The target was a YhcH/YjgK/YiaL family protein, with this sequence: MYLGHLHHHNLPLPAAIETALDYLRSTDFSKMEIGRYPIDGEQMFALVQTPITQTWESGKPEFHARYIDIQYLLEGEELIGYAIANDTLTKTHDQLAERDIAFVAPISDESRLYLKPGMFAIFYPGELHKPCRAVNEPMRIKKVVIKIAKNQLNSLTAT

The starting minibinder had this sequence: QSYEYYLKQFDELFSFLEKHRKKLSKKHKLLLEAYEEDYKYLKKHPELFDDFKDQYEESIEALAKMVKDFIKAN

Predicted structure:
């Protein structure tokens, strides 16, 4: 997991992740509709979302096996729960094969990541996250989730 | 859960809440308007269902809670 701000100096990140951050810096999302936008076919794409944040308690911790998440906040305020990867947890709903997502039972020692506009959080495969939680009351936010196929971390110019 | 299942859930929840719209709180009216965007998007873009499925499920759960709270209060 990495927590940063798009317009601040961050620690050096893998080249594929820096490509995704450069996409965020160079794209005007203010007039983009909700949707799925390819950056590099299925290897890298953006989901532009306007969800409504929900109570902390209603959230379901999730993880991915094939893709890295960059969760970038454009508008509003968001809490994202985080926990270290733990393969001993019982999956409450397993859709890894068909949708690259699985859910686990509530975790008592989640870290709360507080995001403001311009901030992003990176979740690697296996890392537990509980996104789109309300800071105070449920509210509409605007966010971009970039999905990066994990094999892109091992490449400078190839798959 | 299939696309048709989620569409049916939205249809039923919105049918109930729209029928009782005048009795909803100002906060619930604003949330209903916000969730209507998910309902419209689901209908307009069935090909993106899998990409947004988890957002739709949370929206359905929130709308179901609004219905439950409304019935309990009225």
């Amino acid at each position: 997991m990495y927590l940063g701000h798009l317009h601040h100096h961050n620690l050096p990140l893998p080249a594929a992740i820096e490509t995704a951050l450069d996409y965020l810096r160079s794209t005007d999302f203010s007039k983009m509709e909700i949707g799925r936008y390819p950056i590099d076919g299925e290897q890298m794409f953006a989901l532009v979302q306007t969800p409504i944040t929900q109570t902390w308690e209603s959230g379901k911790p999730e993880f991915h096996a094939r893709y890295i998440d960059i969760q970038y906040l454009l508008e509003g305020e968001e809490l994202i729960g985080y926990a270290i990867a733990n393969d001993t947890l019982t999956k409450t709903h397993d859709q890894l094969a068909e949708r690259d997502i699985a859910f686990v039972a509530p975790i008592s020692d989640e870290s709360r990541l507080y995001l403001k506009p311009g901030m992003f959080a990176i979740f690697y495969p296996g890392e537990l996250h509980k996104p789109c939680r309300a800071v105070n009351e449920p509210m509409r936010i605007k966010k971009v989730v970039i999905k990066i196929a994990k094999n892109q971390l091992n490449s400078l110019t190839a798959t | 859960q299939s696309y048709e299942y989620y569409l049916k859930q939205f249809d039923e929840l919105f049918s109930f809440l729209e029928k009782h719209r005048k009795k909803l709180s100002k906060k619930h009216k604003l949330l209903l308007e916000a969730y209507e965007e998910d309902y419209k998007y689901l209908k307009k873009h069935p090909e993106l269902f899998d990409d947004f499925k988890d957002q739709y499920e949370e929206s359905i759960e929130a709308l179901a809670k609004m219905v439950k709270d409304f019935i309990k209060a009225n």

Every structure and outcome here was a computational prediction, not a laboratory measurement.

## Trial 1: positions 35 and 38

With Y to H at position 35 and D to T at position 38, both in the binder's second helix, predicted binding improved. The tyrosine had rested against target I52 and hydrogen-bonded to target Q54, whereas histidine kept only the I52 contact. The aspartate had lacked a stable partner, and threonine just reached I52. Binder L31 also gained contact with target P138, while binder L48 left target R36.

Removing a charge near the nonpolar I52 may have helped, but neither mutation was tested alone. Both entered the parent sequence, the best design so far and the basis for the next trial.

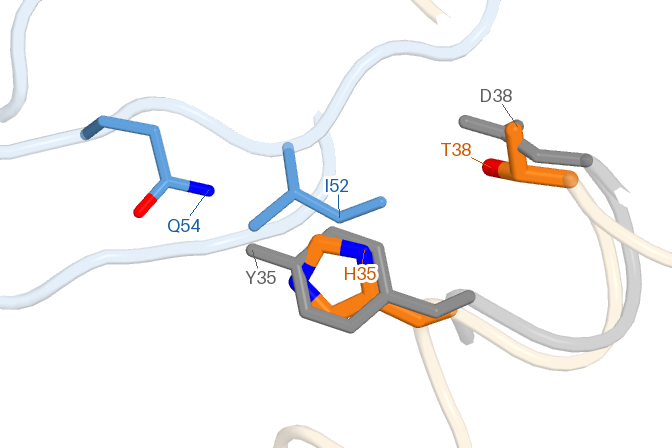
Y to H at position 35 and D to T at position 38 with target I52 and Q54, showing old side chains in gray, new ones in orange and target residues in blue. Throughout, dashed lines are the polar contacts of just the one model drawn; the description keeps to bonds found in a majority of the models.

## Trial 2: position 41

The mutation was Y to Q at position 41, in the second helix, and the computed verdict was strongly stabilizing for binding. Tyrosine had leaned on target I34 and hydrogen-bonded to its backbone. Glutamine stayed against I34 but bonded to target T50 instead. Binder H45 and L48 also settled onto I34, and binder T38 gained a hydrogen bond to target R140.

The slimmer side chain plausibly let its neighbors close in around I34. Q41 joined the parent sequence.

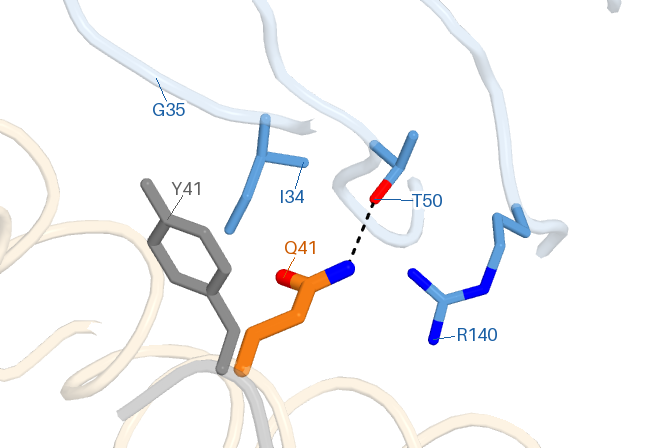
Y to Q at position 41, with target I34, G35, T50 and R140.

## Trial 3: tyrosine at position 44

K to Y at position 44, in the second helix, was estimated to diminish binding. Lysine had only grazed target E33, and tyrosine found no lasting partner. The losses lay elsewhere: binder T38 and Q41 gave up their hydrogen bonds to target R140 and T50, and binder F52 came off target I34. The bulky ring may have shifted how the binder sat, and it was not kept.

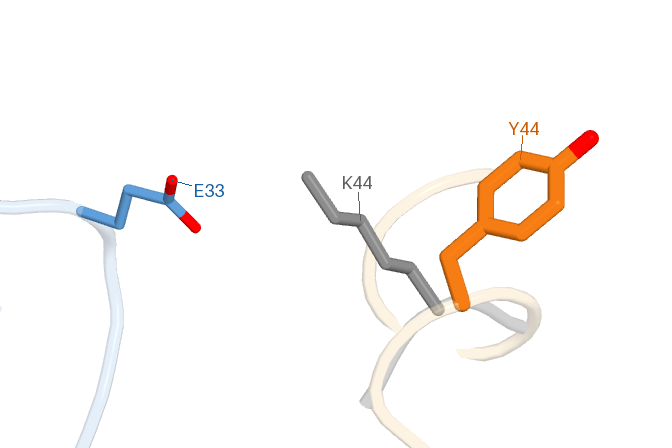
K to Y at position 44, with target E33.

## Trial 4: isoleucine at position 44

Against the parent sequence, K to I at position 44 was predicted to leave binding about the same. The faint contact with target E33 disappeared, but the other contacts held. This suggested that tyrosine's penalty had not come simply from removing lysine. The parent sequence retained K44.

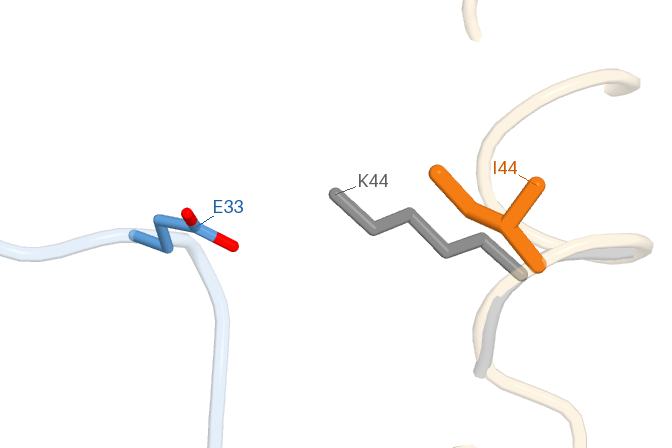
K to I at position 44, with target E33.

## Trial 5: position 30

Following L to K at position 30, modelled binding was essentially unaltered. Neither side chain at this second-helix position engaged the target consistently, which probably explained why a charge could replace a hydrophobic group. Neighboring binder L31 regained target P138 without evident benefit, and the mutation was not carried forward.

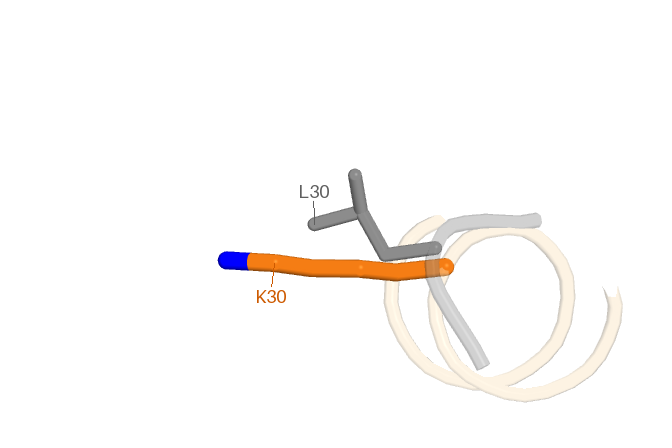
L to K at position 30, with no target residue near enough to show.

## Trial 6: position 42

When L to F at position 42 was introduced, what we saw was tighter predicted binding. Neither residue at this second-helix site made a stable target contact. In the binder's third helix, Q55 exchanged its contact with target P51 for a hydrogen bond to target Q49, and binder F52 lost contact with target L47.

The larger ring may have adjusted how the helices fitted together, although the contacts did not establish a cause. F42 became part of the parent sequence.

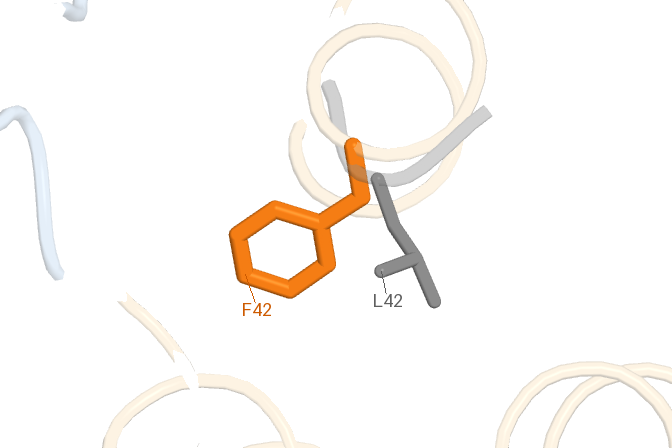
L to F at position 42, with no target residue close enough to appear.

## Trial 7: positions 35 and 58

With H to L at position 35 and E to I at position 58, predicted binding weakened sharply. Leucine lay against target I52, as histidine had. In the third helix, however, glutamate's salt bridge to target R133 gave way to glancing isoleucine contacts with target I52, Q54, C132 and R133. New packing of binder L31 on target I52 and binder Q55 on target Q49 did not compensate.

The lost charge pair was a likely cause, though the two mutations were not separated. Neither was kept.

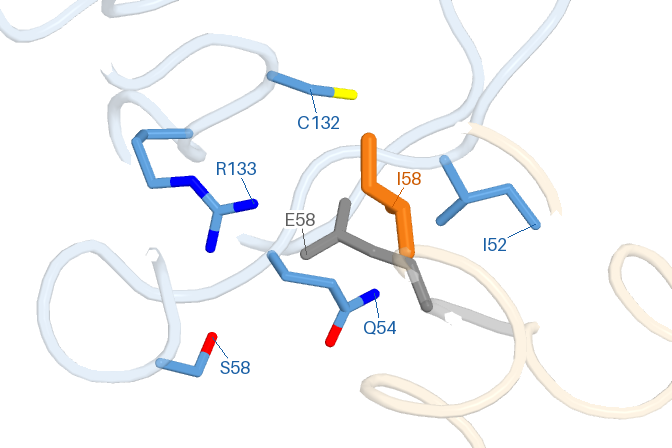
E to I at position 58, with target I52, Q54, S58, C132 and R133.

## Trial 8: valine at position 45

The mutation was H to V at position 45, in the loop between the binder's second and third helices, and the computed verdict was strongly destabilizing for binding. Histidine had both hydrogen-bonded to target E33 and rested on target I34. Valine, short and without a polar side-chain group, merely brushed I34, and binder L48 and F52 lost their hold on that residue too. Histidine therefore appeared to support a whole cluster of contacts, and it was retained.

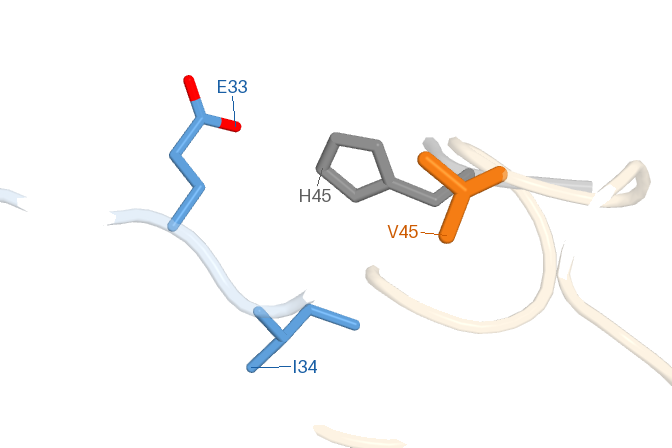
H to V at position 45, with target E33 and I34.

## Trial 9: glutamate at position 45

H to E at position 45 was estimated to diminish binding greatly. Glutamate kept neither of histidine's contacts, perhaps because its negative charge was repelled by target E33 and ill suited to target I34. Binder L48 also left I34, and binder T38 and Q55 lost their hydrogen bonds to target R140 and Q49, with Q55 returning to target P51. The parent sequence stood.

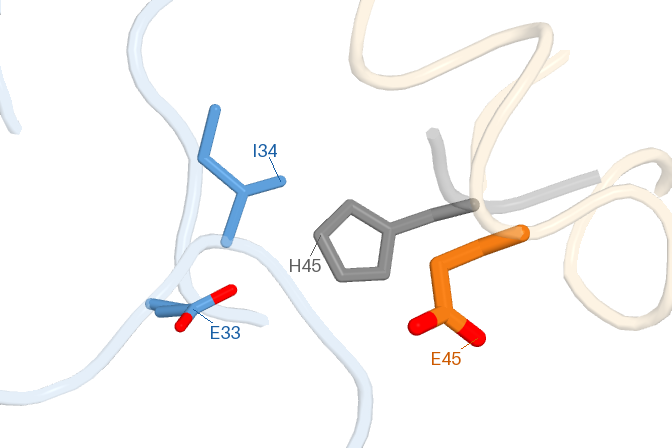
H to E at position 45, with target E33 and I34.

## Trial 10: positions 48 and 55

Against the parent sequence, L to Q at position 48 with Q to T at position 55, both in the third helix, was predicted to make a much poorer binder. Leucine had covered target I34 and G35, but glutamine kept only G35. Threonine preserved the hydrogen bond to target Q49. Binder H45 lost both target E33 and I34, and binder T38 lost target R140, although binder E37 and F52 gained packing against target R140 and L47, respectively.

This pattern pointed to a polar side chain disturbing the cluster around I34, but a contribution from position 55 could not be excluded. Both mutations were dropped.

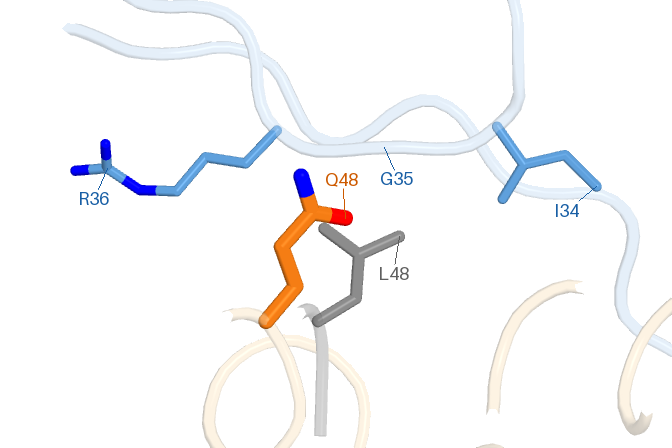
L to Q at position 48, with target I34, G35 and R36.

## Trial 11: position 31

Following L to M at position 31, in the second helix, computed binding was about the same. Leucine had lightly touched target I52 and P138, and the more flexible methionine sat more fully against P138. As in trial 5, added contact with this proline brought no clear advantage, so L31 stayed.

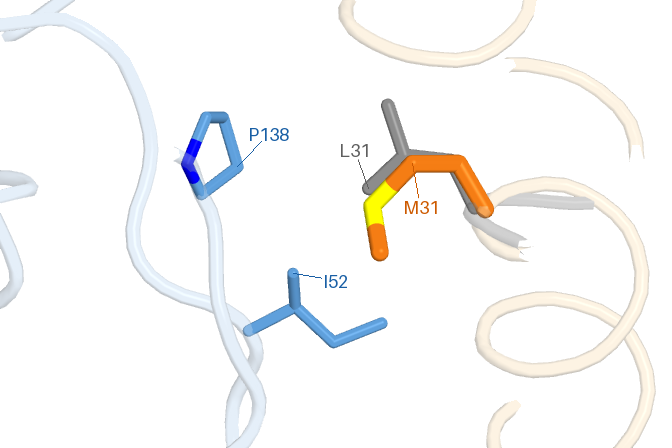
L to M at position 31, with target I52 and P138.

## Trial 12: position 27

When K to R at position 27 was introduced in the second helix, we saw steady predicted binding. Lysine had formed a salt bridge with target E137, whereas arginine only skimmed target E137 and P138. Either that bridge contributed little or a nearby positive charge sufficed. The parent sequence kept K27.

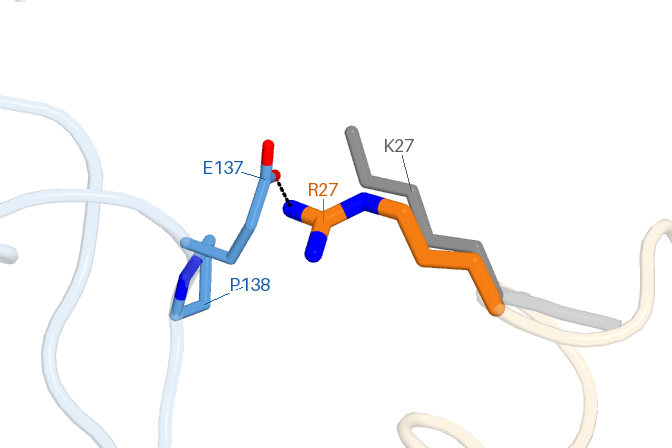
K to R at position 27, with target E137 and P138.

## Trial 13: position 52

With F to K at position 52, in the third helix, predicted binding weakened greatly. The phenylalanine ring had lain across target I34, G35 and Q49, but lysine scarcely reached I34, and binder H45 lost its hydrogen bond to target E33. Binder L31, E37 and D54 gained packing against target P138, R140 and F103, respectively, without making up the loss.

A flexible, charged chain was probably a poor substitute for a broad nonpolar face. F52 was retained.

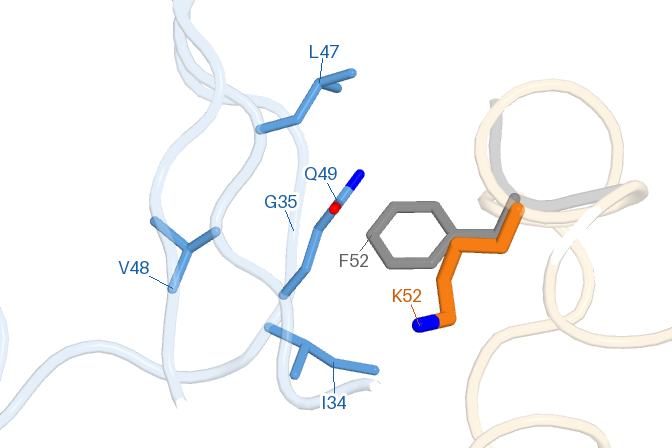
F to K at position 52, with target I34, G35, L47, V48 and Q49.

## Trial 14: arginine at position 44

The mutation was K to R at position 44, and the computed verdict was neutral for binding. In the parent sequence as it now stood, lysine formed a salt bridge with target E33, while arginine made no persistent contact. That bridge thus seemed dispensable, perhaps because water competed for its charges. Arginine was not adopted.

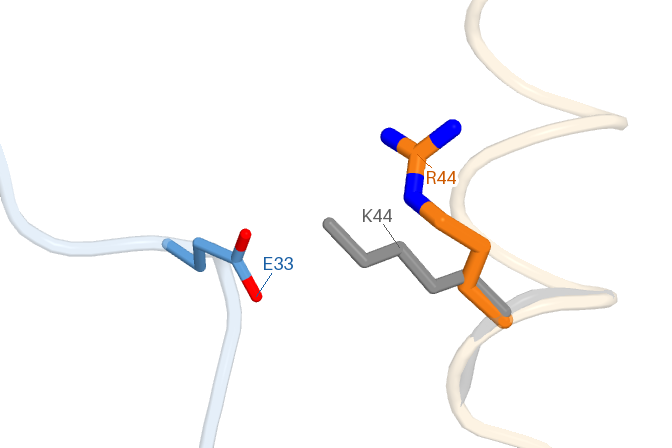
K to R at position 44, with target E33.

## Trial 15: glutamine at position 45

H to Q at position 45 was estimated to diminish binding, though less severely than valine or glutamate had. Glutamine replaced histidine's bond to target E33 and its packing against target I34 with a hydrogen bond to the I34 backbone. The surrounding contacts survived, which may explain the smaller penalty. A neutral polar side chain apparently did only part of the ring's job, and H45 stayed.

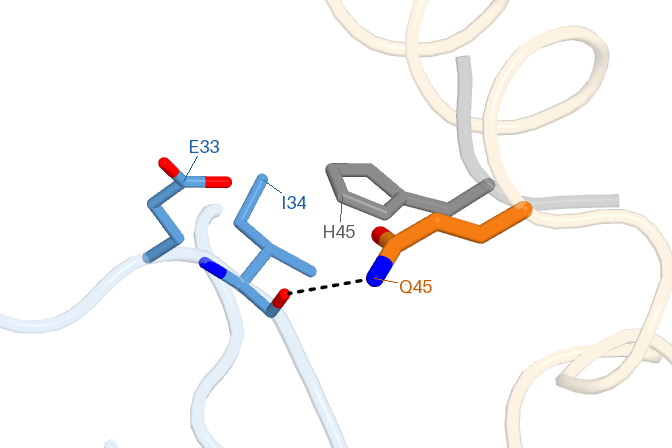
H to Q at position 45, with target E33 and I34.

## Trial 16: positions 54 and 62

Against the parent sequence, D to M at position 54 with A to V at position 62, both in the third helix, was predicted to make a poorer binder. Methionine traded aspartate's salt bridge with target R99 for contact with target F103, and valine pressed against target Q54, which alanine had hardly reached. Binder Q55 lost its hydrogen bond to target Q49 and moved onto target P51, while binder E37 and F52 gained packing against target R140 and L47.

The extra packing seemed not to repay the lost polar interactions, although neither mutation could be blamed alone. Neither was kept.

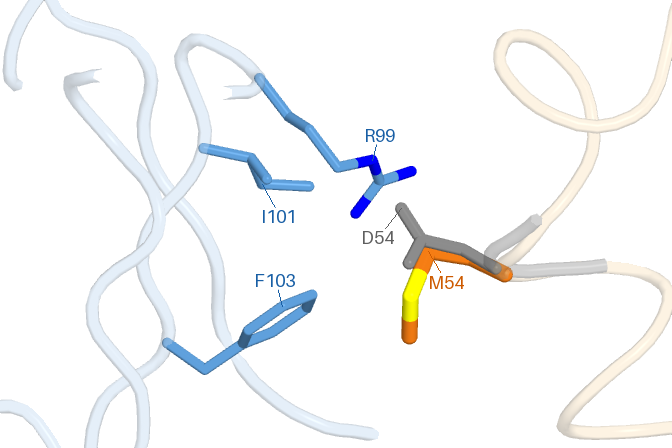
D to M at position 54, with target R99, I101 and F103.

## The final design and its lessons

The best design came from trial 6 and was predicted to bind far better than the start, with a confidently modelled interface. It carried Y to H at position 35, D to T at position 38, Y to Q at position 41 and L to F at position 42.

Its sequence was: QSYEYYLKQFDELFSFLEKHRKKLSKKHKLLLEAHEETYKQFKKHPELFDDFKDQYEESIEALAKMVKDFIKAN

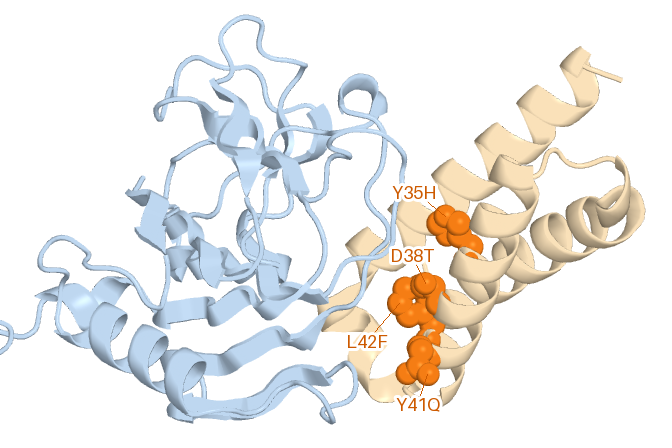
The whole final complex, with the target in pale blue, the binder in pale orange and side chains that differ from the start as orange spheres.

Above all, the predictions favored a close fit around target I34 and G35, supplied by binder H45, with its hydrogen-bonding ring, and the nonpolar binder residues L48 and F52. They preferred glutamine to tyrosine at binder position 41 and phenylalanine to leucine at 42, possibly for indirect reasons, since neither held a steady target contact in the final complex.

Beyond that patch, the favored design placed binder A34 and H35 against target I52 and hydrogen-bonded binder T38 and Q55 to target R140 and Q49. The binder's acidic E37, D51, D54, E58 and E61 paired with target R140, R36, R99, R133 and K60, respectively, though none of these pairs was tested in isolation.

The substitutions tried at binder positions 27, 30 and 31 made little predicted difference, and position 44 accepted isoleucine or arginine but not tyrosine. The predictions argued against replacing binder H45 or putting lysine at 52. Less certainly, because those mutations came in pairs, they also disfavored a polar side chain at 48 and hydrophobic replacements for the acids at 54 and 58.